Biochemist: How can a nanobody grip a surface of strands and loops where greasy and aromatic side chains mingle with charges that prefer water? The target is a DUF192 domain-containing protein from a candidate division Zixibacteria bacterium.

The target sequence is MSEKDKLENNTDEPALLAVNVSKEKTVLAQRVEWAGTSAGRRHGLLGRSELDPEEGMYLAPCQWIHTFWMKFPIDVLFLAKNGRVMAIHHSLRPFRLSRPVLRAQGVLELAAGRARATNTEIGDIVEFWEERVR

The starting nanobody is EVQLQASGGGLVQPGGSLRLSCAASGITIEDYPMSWYRQAPGKQREVVATISINGNTYYQDSVEGRFTISRDMAKNTVYLQMNSLKPEDTAVYFCNAKRILTSFGNYWGQGTQVTVSS

In silico complex, binder last:
């Protein structure tokens, strides 16, 4: 057993697909990072200079977000416990603070324009998959 | 303590059927997306079938039409019905409960061997 096998590192979790199952399993993002820890939330998109169309970030628990110190706009989806889209902010610009969505369990952050490009709407169901399945 | 106990594997001829079971304790399967994975010798582990908390089912292309994932809430058990088995289906099969939307949980059962050969 190598030395590296004894290290705990949750950042080695596989990237996740975010899939809109209400829109024929359209992939919203192929590499979603989960930021459910305090450290992960601090590392959200605030430290990035860009977000490519395949990338995303899921923050949970989370009922609101801000884009202070962001360098680029993003799409923001508030998701319920079962993955239902409760609210969408399209191309939310830097230096904004979202309204709280009190029933949301988490927030999926996508490249700006992804929600429209995938025809994602309020009421759609989003699921997270480790790899594409049918 | 969370436990997922997979069973139902065995040796079967091509074209045969098996039903795998995954009895869960320590979690309620209604709250967890449940999946079956498999790993053949020398291959990476791969997802075979998933049933979401909403009851939607999803399959790898190579097994769609032949395998069916289901669950029985009263028995807290997930099943994989495998029909028309092929030698390529030979692998160790694992059940998995993984939840991200509310809080992270990721639990694996012990594998059960499925061997398809004449």
């Amino acid at each position: 057993m190598s030395e590296k096998d004894k290290l705990e590192n949750n950042t080695d979790e596989p990237a996740l697909l975010a899939v809109n199952v209400s829109k024929e399993k359209t992939v919203l993002a192929q590499r979603v990072e989960w930021a459910g820890t305090s450290a992960g939330r601090r590392h959200g998109l605030l430290g990035r200079s860009e977000l490519d169309p395949e990338e995303g970030m899921y923050l949970a628990p989370c009922q609101w977000i801000h884009t202070f110190w962001m360098k680029f706009p993003i799409d923001v989806l508030f998701l319920a416990k079962n993955g239902r889209v409760m609210a969408i902010h399209h191309s939310l610009r830097p230096f904004r603070l979202s309204r709280p969505v009190l029933r949301a369990q988490g927030v999926l952050e996508l490249a700006a324009g992804r929600a429209r490009a995938t025809n994602t709407e309020i009421g759609d169901i989003v699921e997270f998959w480790e790899e594409r399945v049918r | 303590e969370v436990q997922l106990q997979a069973s139902g594997g065995g040796l079967v001829q091509p074209g045969g059927s098996l039903r795998l079971s995954c009895a869960a304790s320590g979690i309620t399967i209604e709250d967890y997306p449940m999946s079956w994975y498999r790993q053949a010798p020398g291959k990476q582990r791969e997802v075979v079938a998933t049933i979401s908390i909403n009851g939607n089912t999803y399959y790898q292309d190579s097994v769609e039409g032949r395998f069916t994932i289901s669950r029985d809430m009263a028995k807290n058990t997930v099943y994989l019905q495998m029909n028309s088995l092929k030698p390529e289906d030979t692998a160790v099969y694992f059940c998995n409960a993984k939840r991200i939307l509310t809080s992270f949980g990721n639990y694996w059962g012990q594998g059960t061997q499925v061997t398809v050969s004449s």

Structural biologist: It has to cover nonpolar surface while finding partners for the polar groups it buries. None of these nanobodies has been made or assayed, so every structure and outcome is a prediction. The starting design has no reliable placement on the target. Numbering runs sequentially along each chain, without an antibody scheme.

Biochemist: What do Y59W in CDR2 and I100Y and L101K in CDR3 do together?

Structural biologist: They are predicted to be harmful. They add aromatic bulk and a positive charge, but neither version settles on the target, so contacts cannot explain why.

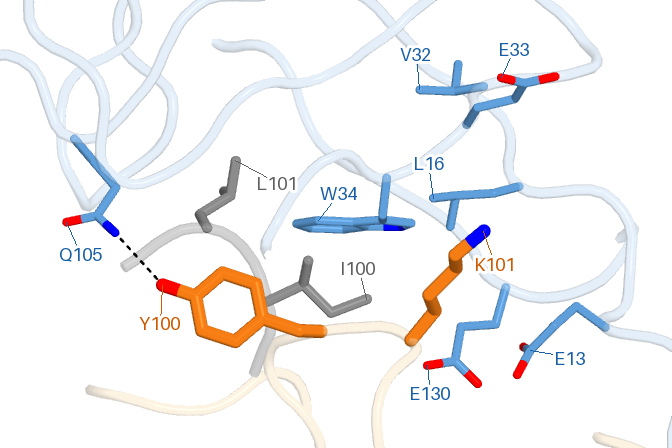
L101K and I100Y near target L16, W34 and Q105, with old side chains gray, new ones orange and target residues blue. Dashes in these pictures mark polar contacts in a single prediction; only those that persist from model to model count as bonds in the text.

Biochemist: And N54G, in CDR2?

Structural biologist: It is predicted to diminish binding. Glycine removes an amide and loosens the backbone, though there is still no dependable pose to interpret.

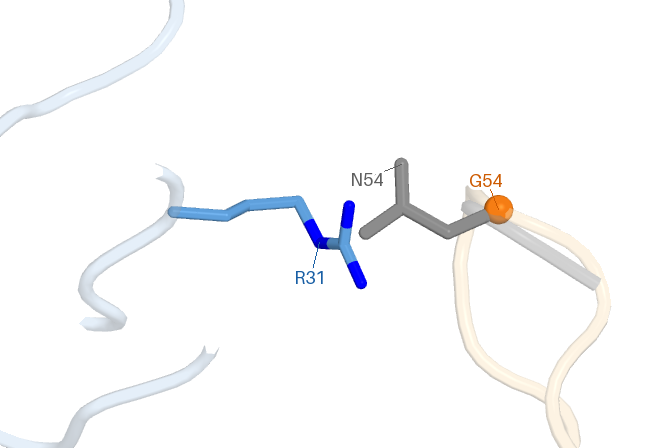
N54G near target R31, with the old binder superimposed on the new pose.

Biochemist: What about N56D, Y59W and L101Y?

Structural biologist: The modelled interface deteriorates. With an added acid and larger rings, the placement remains uncertain and the cause unclear. The starting design stays as the parent sequence, the one to beat.

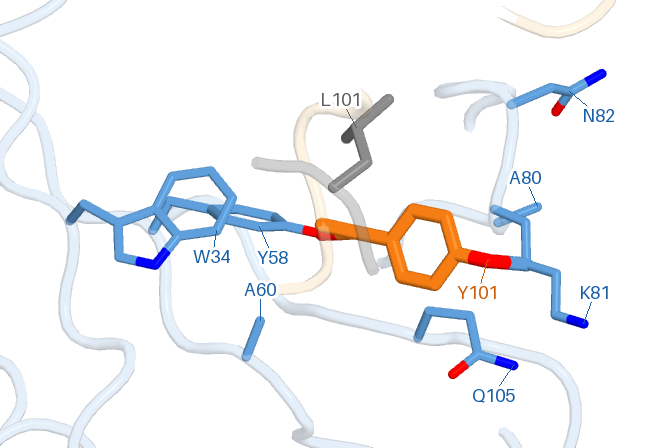
L101Y near target W34, Y58 and N82.

Biochemist: Suppose Y59W comes with R99N and I100V.

Structural biologist: That is predicted to boost binding, and all three enter the parent sequence. A defined pose appears. The binder's V100 rests against target L16 and W34, with its backbone hydrogen-bonded to W34. W59 forms a main-chain hydrogen bond with the backbone of target R134, while N99 has no lasting contact. Valine plausibly suits that nonpolar patch, but no single replacement can take the credit.

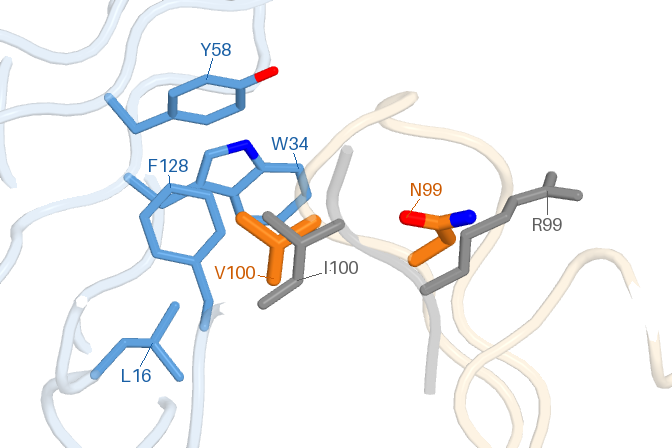
I100V and R99N with target L16, W34, Y58 and F128.

Biochemist: How does I53K fare in CDR2?

Structural biologist: It is predicted to be harmful. Isoleucine lies against target N82, whereas lysine only grazes K81 and N82. The pose shifts, and the binder's Y58 loses its contact with target R134. Repulsion from K81 may be responsible.

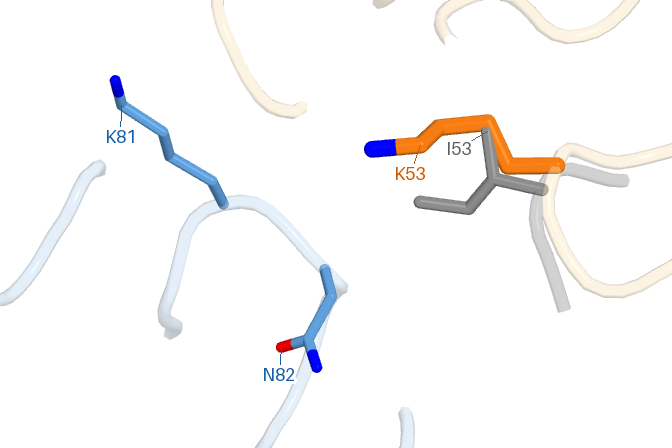
I53K beside target K81 and N82.

Biochemist: What follows from I53L, N54E and N106D?

Structural biologist: The modelled interface deteriorates sharply, and the defined pose is lost. In the parent sequence, I53 touches target N82, N54 hydrogen-bonds to target E127, and N106 in CDR3 has no consistent partner. Swapping an amide for an acid beside E127 could turn attraction into repulsion, although that replacement is not isolated.

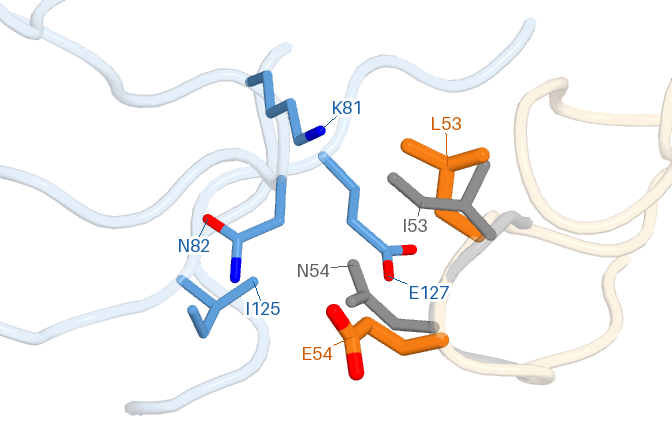
N54E and I53L superimposed on the earlier pose, near target K81, N82, I125 and E127.

Biochemist: What happens with V100A?

Structural biologist: Predicted binding diminishes. Alanine keeps the backbone hydrogen bond to target W34 and touches F128, but gives up valine's packing against L16 and W34. A lone methyl group seems too small to cover this patch.

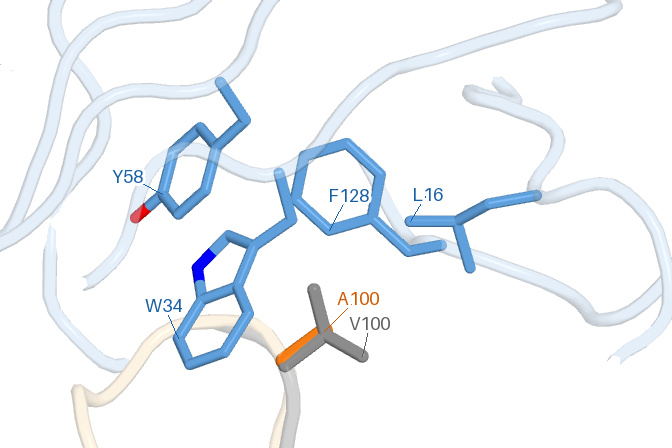
V100A among target L16, W34, Y58 and F128.

Biochemist: Take Y58V in CDR2 with K98S and L101D in CDR3.

Structural biologist: This variant is predicted to be very harmful, and has no settled placement. In the parent sequence, the binder's Y58 lies against target W129, V133 and R134, and K98 forms a salt bridge with target E13. L101 nestles among target Y58, N82, G83 and F128, its backbone hydrogen-bonded to that tyrosine. Burying aspartate there would probably be costly, but the lost salt bridge or the valine could also matter.

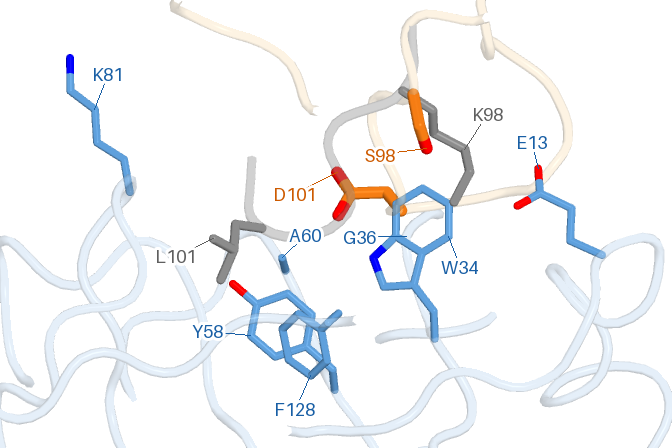
L101D and K98S superimposed on the earlier pose, near target E13, Y58 and F128.

Biochemist: And V100T?

Structural biologist: It is predicted to be harmless, with no clear gain, so valine stays. Threonine retains the packing on target L16 and W34 and the backbone hydrogen bond, and also touches F128. It shares valine's branched shape, suggesting that fit matters more here than being wholly nonpolar.

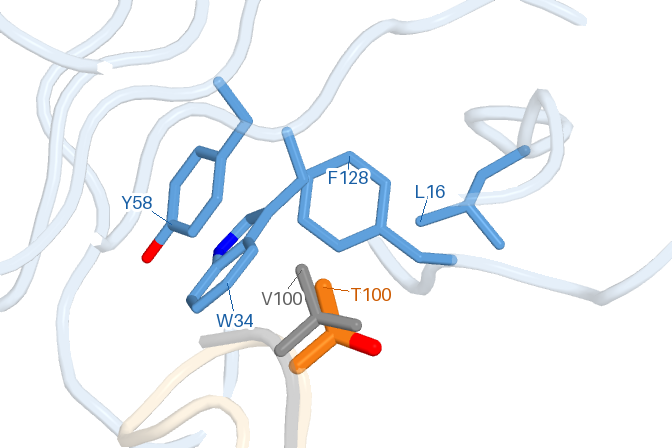
V100T among target L16, W34, Y58 and F128.

Biochemist: What does S103I do in CDR3?

Structural biologist: The modelled interface deteriorates. Serine sits against target W34, and isoleucine extends that contact to A60 and P61, while the binder's D31 gains a salt bridge with target K81. Those additions do not explain the decline. Perhaps the branched side chain constrains the loop.

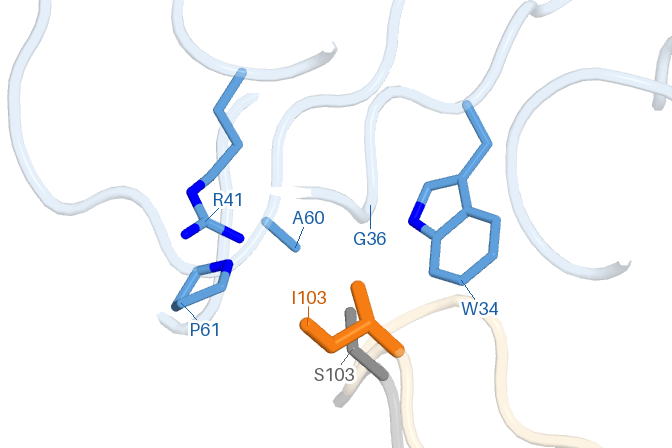
S103I near target W34, A60 and P61.

Biochemist: What if S103I accompanies W59Y and T102S?

Structural biologist: Binding is predicted to diminish greatly. No reliable pose remains to support W59's backbone bond to target R134, T102's packing on target K81 and Q105, or S103's contact with target W34. The drop exceeds that for S103I alone, so the smaller ring, threonine's missing methyl, or both probably contribute.

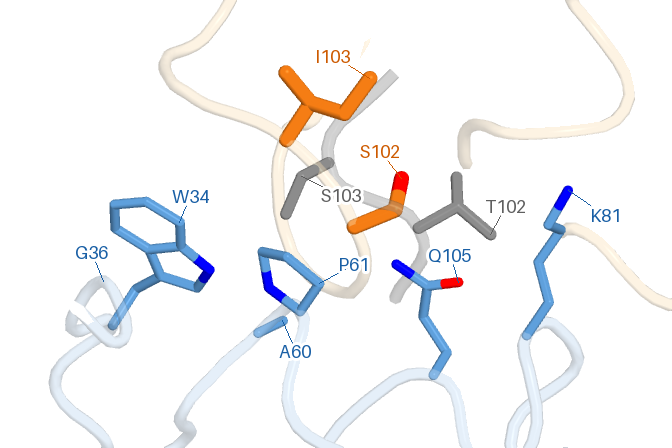
S103I and T102S near target W34, A60, K81 and Q105.

Biochemist: How about S103G?

Structural biologist: It is predicted to be helpful, and joins the parent sequence. Glycine only brushes target W34, where serine packs, but the binder's framework Y37 now meets target E130. Less bulk or more backbone freedom may let the nanobody seat better, which would also fit isoleucine's result.

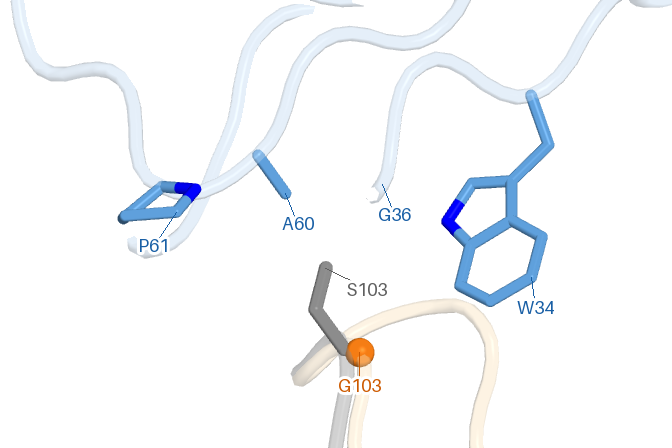
S103G near target W34, G36, A60 and P61.

Biochemist: What comes of I53E?

Structural biologist: The modelled interface holds about level, and isoleucine is kept. Glutamate abandons target N82 and just skims K81. In the framework, V47 loses its contact with target V133, and D61 its salt bridge with target R134. An acid may suit the neighborhood of K81 better than lysine does, but the contacts leave unclear why these losses cost so little.

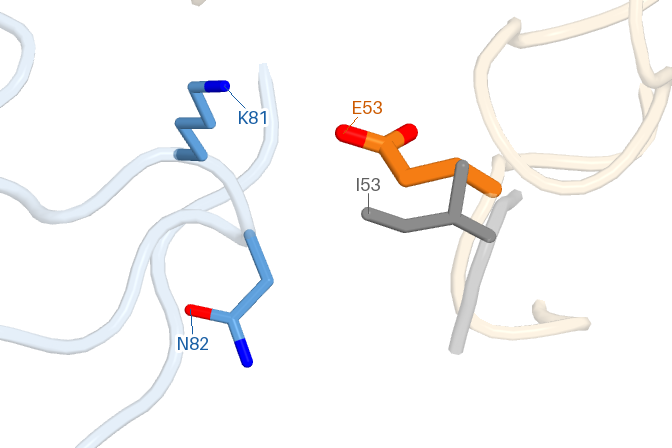
I53E beside target K81 and N82.

Biochemist: Consider W59L, V100M and G103L together.

Structural biologist: They are predicted to be strongly harmful, and the pose moves. L59 lacks the backbone bond to target R134, making only glancing contact with it and V133. M100 keeps target L16, W34 and F128 and reaches L7, but loses target Y58 and the hydrogen bond to W34. L103 presses against target W34 and A60. Extra CDR3 bulk may displace the backbone, though the replacements cannot be judged separately.

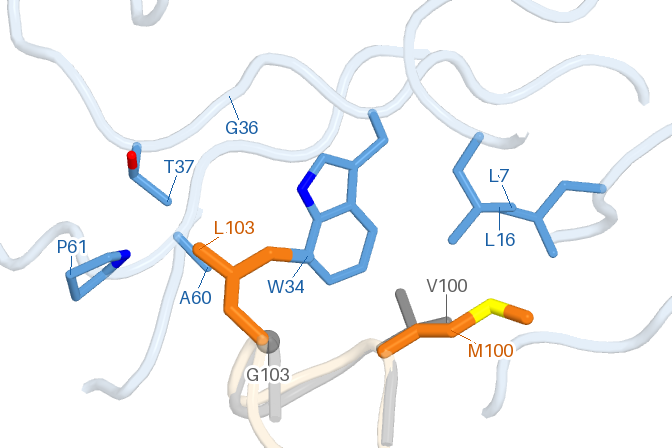
V100M and G103L near target L7, L16, W34 and A60.

Biochemist: What about Y58A in the binder?

Structural biologist: The modelled interface improves, so the parent sequence takes the alanine. Tyrosine hydrogen-bonds to the backbone of target F128 and packs on W129 and V133. Alanine forfeits that bond but keeps the packing and adds R134, while the binder's T57 gains a backbone hydrogen bond to target K25. Removing the ring may let CDR2 lie closer. Valine's earlier showing came with other replacements, so it says little about size here.

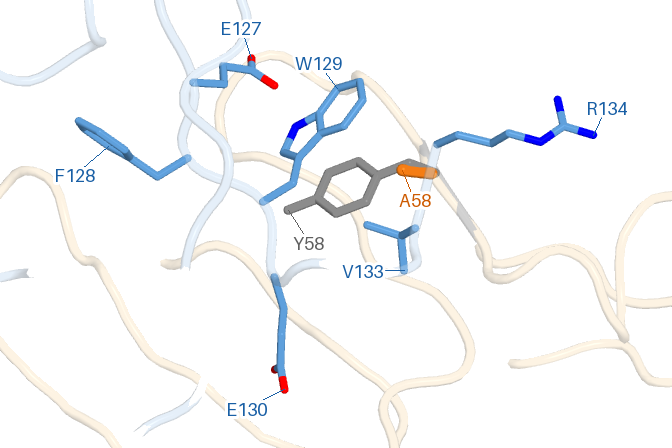
Binder Y58A near target F128, W129, V133 and R134.

Biochemist: And N56S, in CDR2?

Structural biologist: It is predicted to diminish binding severely. Asparagine rests against target V21 and E127 and hydrogen-bonds to E127, whereas serine scarcely reaches either. A hydroxyl can donate a hydrogen bond too, but this side chain is apparently too short.

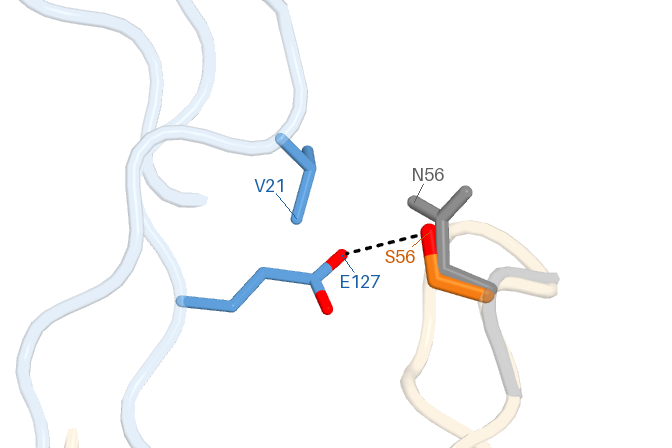
N56S beside target V21 and E127.

Biochemist: What does I29V do in CDR1?

Structural biologist: It is predicted to be neutral, and is not carried forward. Neither side chain makes sustained contact with the target, so the missing carbon presumably matters little.

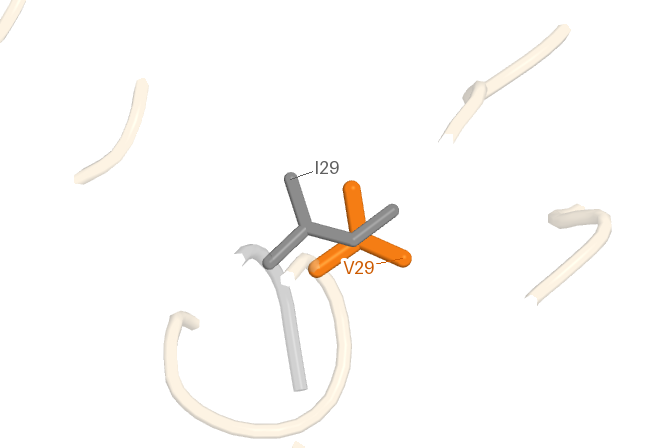
I29V, with no target residue near enough to be drawn.

Biochemist: Which design comes out best overall?

Structural biologist: The one carrying Y58A, Y59W, R99N, I100V and S103G. Its predicted binding is far better than the starting design's, although the modelled interface is only moderately certain.

Its sequence is EVQLQASGGGLVQPGGSLRLSCAASGITIEDYPMSWYRQAPGKQREVVATISINGNTAWQDSVEGRFTISRDMAKNTVYLQMNSLKPEDTAVYFCNAKNVLTGFGNYWGQGTQVTVSS

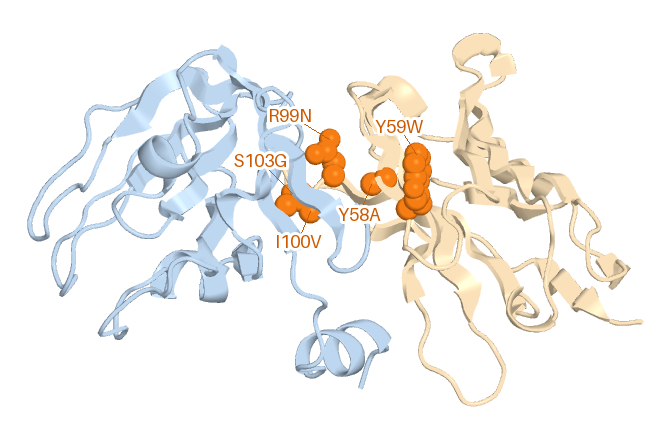
The final complex, with the target pale blue, the binder pale orange and side chains that differ from the start as orange spheres.

Biochemist: So what does this target want from a binder?

Structural biologist: In CDR3, the predictions favor a compact, branched valine or threonine at 100, against target L16, W34 and F128. Beside it, nonpolar L101 covers target L79, G83 and F128, and T102 meets target K81 and Q105, each also making a backbone hydrogen bond. Glycine is favored at 103.

In CDR2, they favor neutral hydrogen-bond donors around target E127, supplied by S52, N54 and especially N56 with its longer reach. Alanine suits binder position 58, next to W59, whose backbone pairs with target R134. From the framework, Y37 and V47 meet target E130, while D61 and E64 form salt bridges with R134. These framework residues are never varied, so their importance is inferred from contacts.

The predictions argue against lysine at 53, serine at 56, alanine at 100 and bulk at 103. Acids facing target E127 or buried at binder position 101 also look unfavorable, though that evidence comes only from combined replacements.